Client: The target is ubiquitin-specific protease 12 from Pentapetalae: MQDLRPIPPPVKSKEEILLFFKLYDPLKEELRYVGRLFVKANGKPGEILTKLNEMSGFGPEEEIELFEEIKFEPKVMCEHIDKKLTFRGNQLEDGDIICFQKLPQVGSSEQRHYPDVPSFLEYVHNRQVFCEL

The starting nanobody is: QVQLQESGGGLVQAGGSLRLSCAASGRIPSINVYGWFRQAPGKEREFVAAVLSTTGITYNADSVKGRFTISRDNAKNTVSLQMNSLKPEDTAVYYCAAPERLKGFLTGNVYWGQGTQVTVSS

Predicted structure:
Amino acid sequence: MQDLRPIPPPVKSKEEILLFFKLYDPLKEELRYVGRLFVKANGKPGEILTKLNEMSGFGPEEEIELFEEIKFEPKVMCEHIDKKLTFRGNQLEDGDIICFQKLPQVGSSEQRHYPDVPSFLEYVHNRQVFCEL
Amino acid sequence: QVQLQESGGGLVQAGGSLRLSCAASGRIPSINVYGWFRQAPGKEREFVAAVLSTTGITYNADSVKGRFTISRDNAKNTVSLQMNSLKPEDTAVYYCAAPERLKGFLTGNVYWGQGTQVTVSS
């Protein structure tokens, strides 16, 4: 029979990691925080796409792409997240930041200056360098 | 498991050019990023450039932007750093670096080469 004393506050499971999410909107040229999720490290990004769409006000089957945001001062860099791998297989760890966006549409992306996360992050960095001159 | 060997360092006059090469051997398929760092005497090792193997995207430190170009040679399994318009402040030991992902540069989980000396005289 287990002891009925109060259970101590839960600690982070070694099987879960906490990830933070930002949505890139190429029309607004805006990268904004939308929330955080605990995910199973052996789970796959495909398991959370519907939830990310809900957090963003998208339809549940909207196709989105994911990038890890990496702060490497003075730059912010990014690396694509492979949906076919687990979160651990993408080497994601507790506290990592994921930027996501709708898949660019042919024709629509041709009218945007920064159609994706990598191009937008490069633009932001170049603005900072230019302003400091 | 990954072994990196730099070459191409030497003495060059200001305004000159050098091309560094880094040959990688061992467990190469798990390495998605290659980079160059440099360390001048009495200074901390600093980032120079990186290339992501899968996308070909490159990053350069602002101090070398427009002068240095990192590239990968798929046929030779090497990474190169073309250094143009060299200045005396570029004098340093240059190290090839290979983390599995870009964030390895931050965490220190990086395979390092032995370094090659570049000296730029005025």

Consultant: Every structure and every change in binding here is a computational prediction, with no measurement to confirm it.

Client: Numbering each chain sequentially, what does L to F at position 106 of the binder do?

Consultant: Predicted affinity decreases sharply. This CDR3 leucine rests against target F72. Phenylalanine keeps that contact and reaches target I70 and M77, but binder F105 loses its own contact with F72. The larger ring may crowd its neighbour. The starting design remains the template, the best so far and the base for the next mutant.

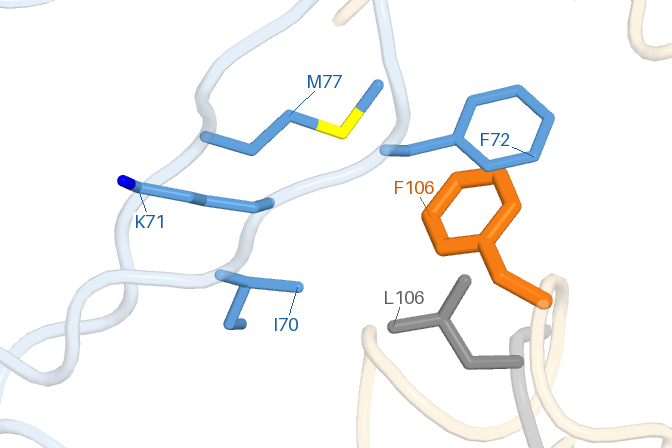
L to F at position 106, with the old side chain gray, the new one orange, and target I70, K71, F72 and M77 blue. Dashes in these pictures mark polar contacts in a single prediction; a bond that most other predictions lack is treated as absent in the text.

Client: What about K to H at position 103?

Consultant: There is a large decrease in predicted affinity. The CDR3 lysine forms salt bridges with target E68 and D96 and a hydrogen bond to the backbone of target Q91. The mutant sits in a different pose, with histidine only grazing target D94. Shorter and mostly uncharged, histidine probably cannot serve that acidic pair.

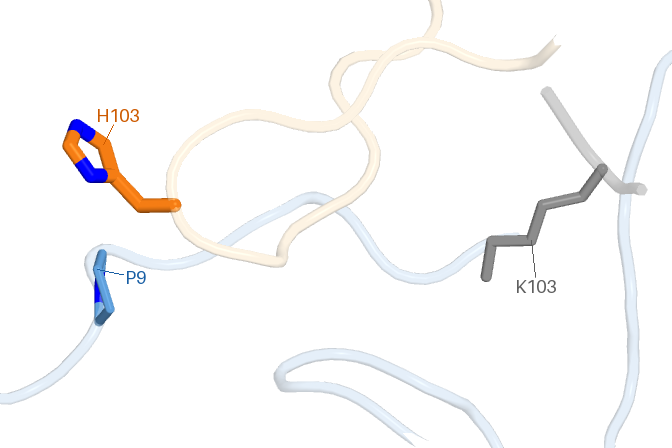
K to H at position 103, with the old binder laid onto the new pose and target P9 drawn.

Client: And R to S at position 101?

Consultant: Predicted affinity decreases. This CDR3 arginine makes salt bridges to target E68 and E79, lies against target N90 and Q91, and hydrogen-bonds to the N90 backbone. Serine offers only a hydrogen bond to Q91, so the lost charge and reach are the likely cost.

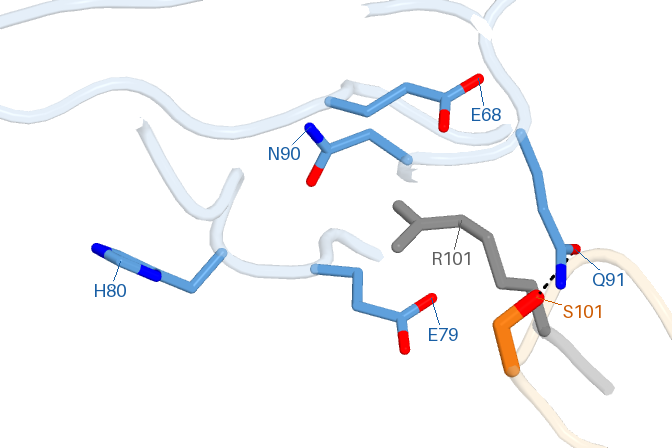
R to S at position 101, with target E68, E79, H80, N90 and Q91.

Client: How does R to N at position 101 fare?

Consultant: Predicted affinity decreases steeply. Asparagine cannot reproduce arginine's salt bridges to target E68 and E79, but the mutant has no reliable modelled pose, so contacts cannot explain why it falls further than serine.

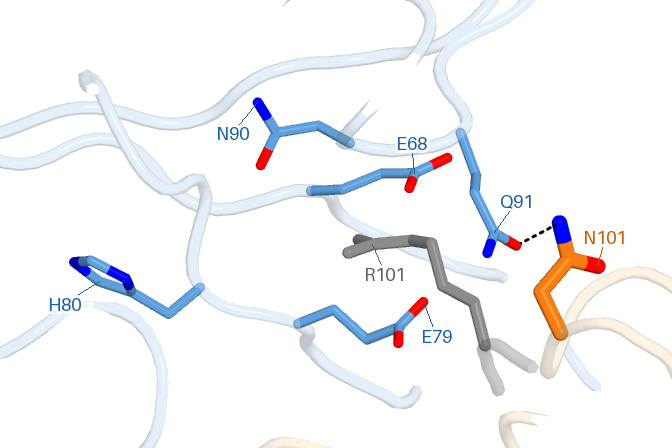
R to N at position 101, with target E68, E79, H80, N90 and Q91.

Client: What happens with I to Y at position 57?

Consultant: Predicted affinity increases. The isoleucine, in CDR2, has no consistent contact with the target, whereas tyrosine settles against target P118. Aromatic rings pair well with proline, which plausibly accounts for the gain. This mutant becomes the template.

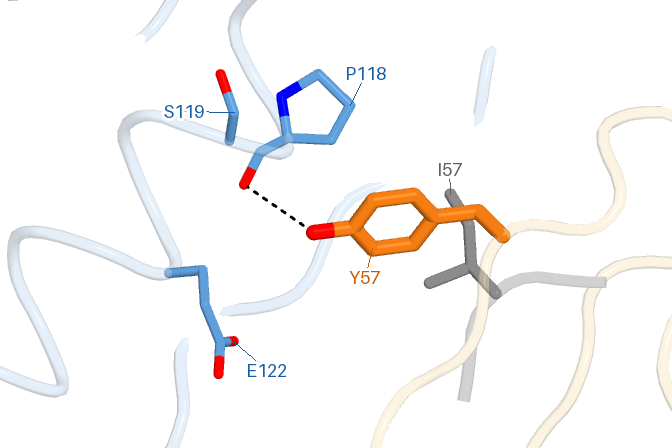
I to Y at position 57, with target P118, S119 and E122.

Client: What about Y to V at position 59 together with E to Y at position 100?

Consultant: The pair greatly decreases predicted affinity. In the template, Y59 in CDR2 leans on target M77 and hydrogen-bonds to the backbone of target C78, while E100 in CDR3 just brushes target Q91. The mutant cannot be placed with confidence. Y59 appears to have more to lose, but neither replacement can be singled out.

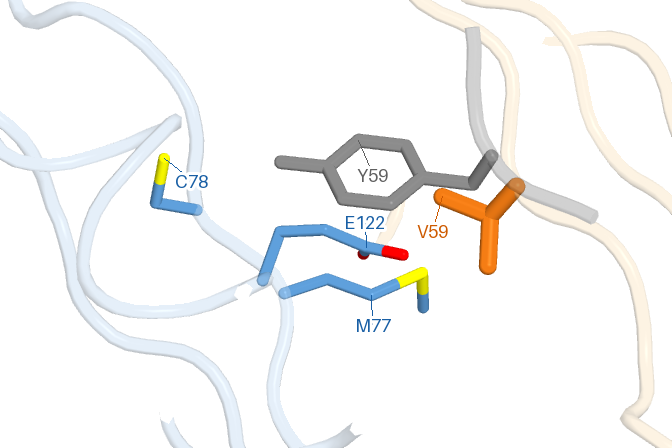
Y to V at position 59, with target M77, C78 and E122.

Client: And L to K at position 52 with L to G at position 102?

Consultant: Predicted affinity decreases markedly. Binder L52 in CDR2 touches target E79. Binder L102 in CDR3 nestles among target I70, M77 and E79, and its backbone hydrogen-bonds to E79. No dependable pose emerges for the mutant. Glycine removes a hydrophobic side chain and lysine introduces a charge, and either or both could be responsible.

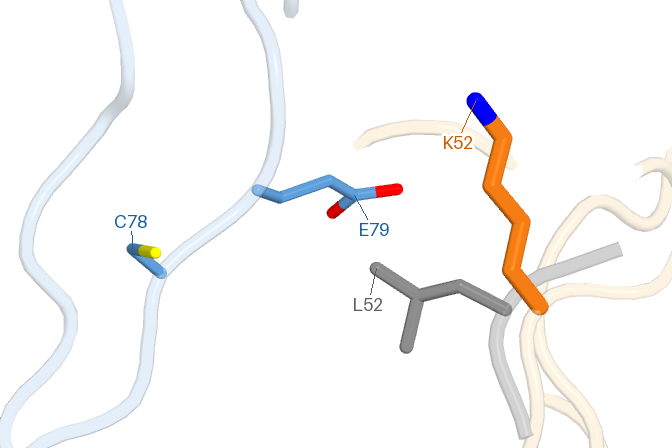
L to K at position 52, with the mutant laid onto the earlier design's pose beside target C78 and E79.

Client: What does R to N at position 101 do now that the template carries Y57?

Consultant: Again the decrease in predicted affinity is large. Here arginine has a salt bridge to target E79 and hydrogen bonds to the backbones of target H80 and N90. Asparagine bonds only to target Q91, and binder E100 gains a hydrogen bond there too. These apparently do not make up for a long, positive side chain.

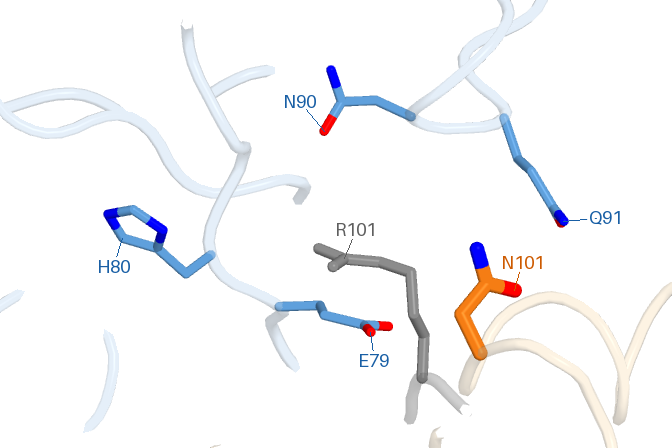
R to N at position 101, with target E79, H80, N90 and Q91.

Client: How about F to L at position 105?

Consultant: Predicted affinity decreases a great deal. The CDR3 phenylalanine lies against target F72, which leucine hardly reaches. Binder F37 also loses F72 and binder D62 loses target H125, although binder R101 gains contact with target N90. The pairing of two aromatic rings may help seat the nanobody.

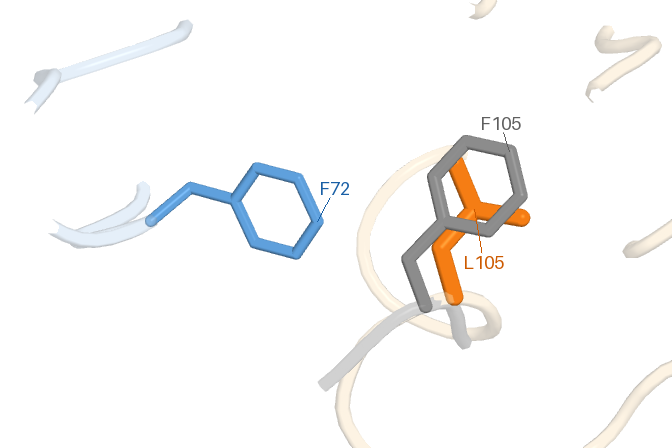
F to L at position 105, with target F72.

Client: What follows from G to N at position 104?

Consultant: An increase in predicted affinity. The CDR3 glycine makes no lasting target contact, while asparagine hydrogen-bonds to target Q91. Binder K103 also gains contact with target I70, though binder F37 and L102 stop resting against target F72 and E79, respectively. The new polar bond is a likely contributor, and N104 joins Y57 in the template.

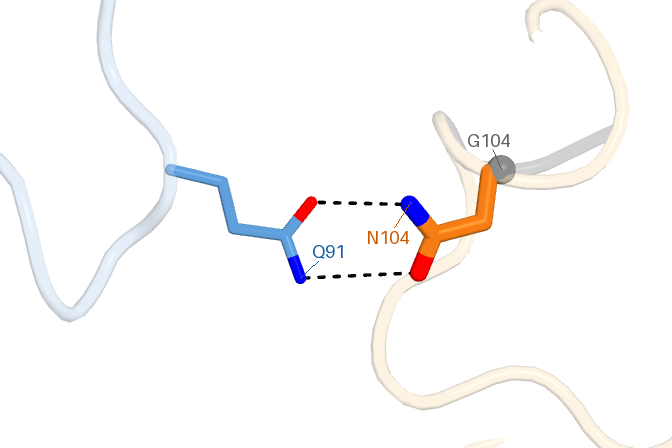
G to N at position 104, with target Q91.

Client: With N104 in place, what does F to L at position 105 do?

Consultant: It sharply decreases predicted affinity. This time leucine keeps the contact with target F72. Binder L106 gains target I70, and binder R101 loses its hydrogen bond to the backbone of target H80. These modest shifts do not readily explain so large a drop; simply touching F72 may not be enough.

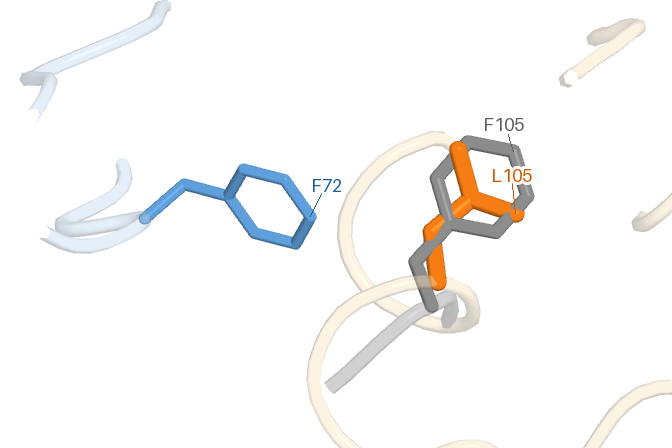
F to L at position 105, beside target F72.

Client: What about T to R at position 54 plus P to A at position 99?

Consultant: Together they increase predicted affinity. In CDR2, threonine has no stable target contact, but the longer arginine lies against target H80. In CDR3, neither proline nor alanine steadily engages the target. Elsewhere, the backbone of binder N60 gains a hydrogen bond to target K75, and binder K103 comes to rest on target Q91. Arginine's reach could help, as could a loop freed of proline, and their effects cannot be separated. Both enter the template.

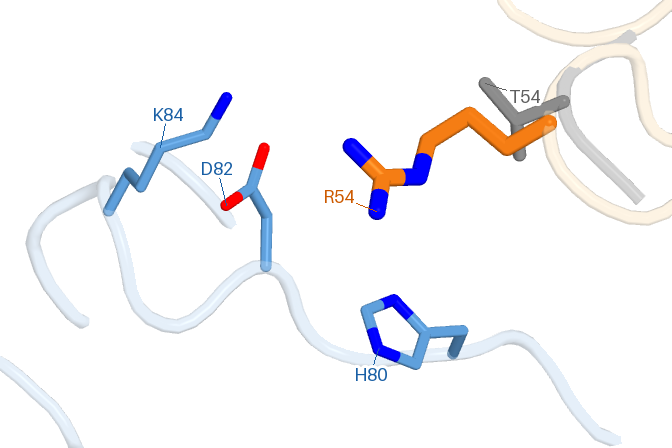
T to R at position 54, with target H80, D82 and K84.

Client: And F to L at position 105 on this template?

Consultant: Predicted affinity decreases. Phenylalanine contacts target F72, while leucine finds no steady partner. Binder N60 loses its backbone bond to target K75, and new contacts from binder R101 to target N90 and binder L106 to target M77 seem not to compensate. The consistent direction across templates suggests that the aromatic ring matters.

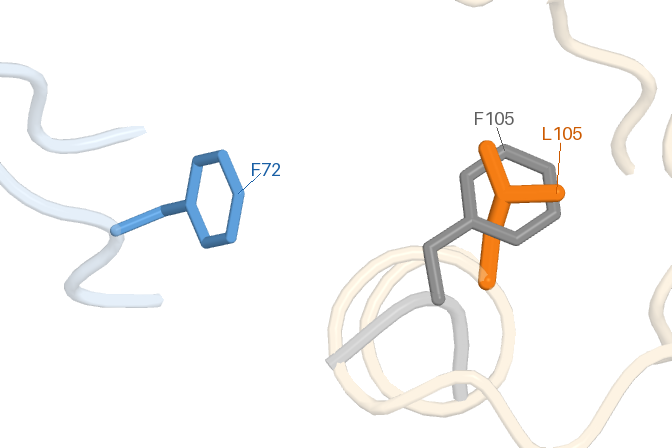
F to L at position 105, shown with target F72.

Client: How does R to W at position 101 turn out?

Consultant: Predicted affinity decreases heavily. Arginine bridges to target E68 and E79 and bonds to the backbones of target H80 and N90, whereas the mutant's pose is too uncertain to assign contacts. Taken with serine and asparagine, tryptophan suggests that a neutral side chain, small or bulky, suits this acidic patch poorly.

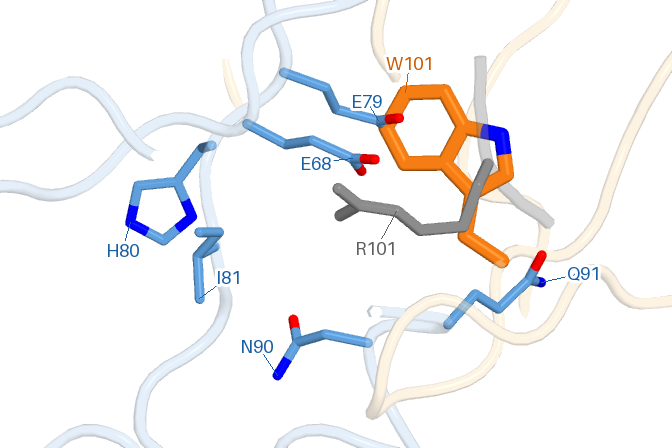
R to W at position 101, with the mutant laid onto the earlier design's pose near target E68, E79, H80, I81, N90 and Q91.

Client: What does L to F at position 102 do?

Consultant: It decreases predicted affinity. Both residues touch target M77 and make a backbone hydrogen bond to target E79, but phenylalanine trades leucine's packing against target I70 and E79 for F72. Binder R101 gains contact with target N90. However, binder F47 loses target M77, binder K103 no longer rests on target Q91, and binder Y57 loses a hydrogen bond to the backbone of target P118. The ring may be too bulky to fit without disturbing other contacts, and the template keeps leucine.

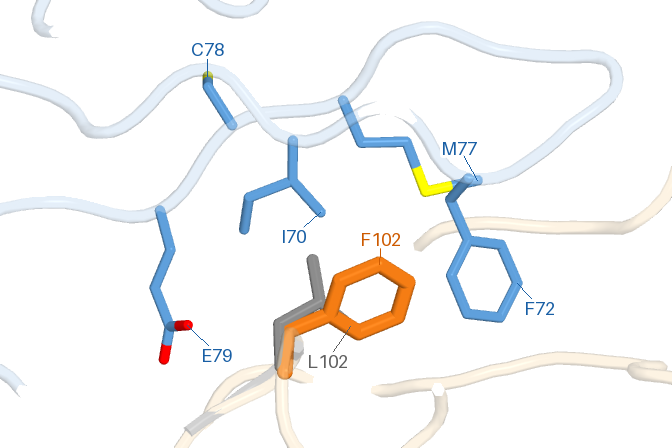
L to F at position 102, with target I70, F72, M77, C78 and E79.

Client: Which design is best overall?

Consultant: The one carrying T to R at position 54, I to Y at position 57, P to A at position 99 and G to N at position 104. Its predicted affinity increases greatly over the start, and its interface is modelled with confidence.

Its sequence is: QVQLQESGGGLVQAGGSLRLSCAASGRIPSINVYGWFRQAPGKEREFVAAVLSRTGYTYNADSVKGRFTISRDNAKNTVSLQMNSLKPEDTAVYYCAAAERLKNFLTGNVYWGQGTQVTVSS

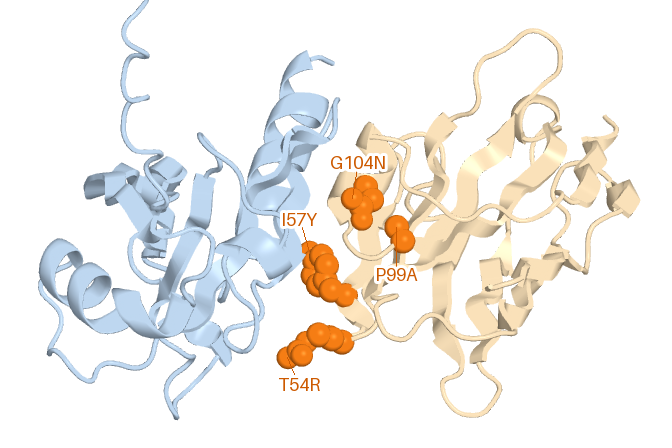
The whole final complex, with the target pale blue, the binder pale orange, and side chains that differ from the start as orange spheres.

Client: So what does this target want from a binder?

Consultant: The predictions favor a CDR3 that combines positive charge with closely fitted hydrophobic side chains. Binder R101 and K103 supply the length and charge for target E68, E79 and D96. Binder L102, F105 and L106 cover target I70, F72 and M77, with leucine preferred to phenylalanine at 102 and 106, and the reverse at 105. Binder L52 and Y59 add CDR2 contacts and F47, N60, D62 and K65 add framework contacts, though no mutant isolates their worth.

Around that core, the predictions favor giving idle binder positions a partner: an aromatic tyrosine at 57 for target P118, a hydrogen-bonding asparagine at 104 for target Q91, and arginine at 54 beside target H80, supported only in combination with alanine at 99. They argue against removing the charge at 101 or 103, exchanging leucine and phenylalanine in the hydrophobic cluster, and the paired replacements that shrink Y59 or L102.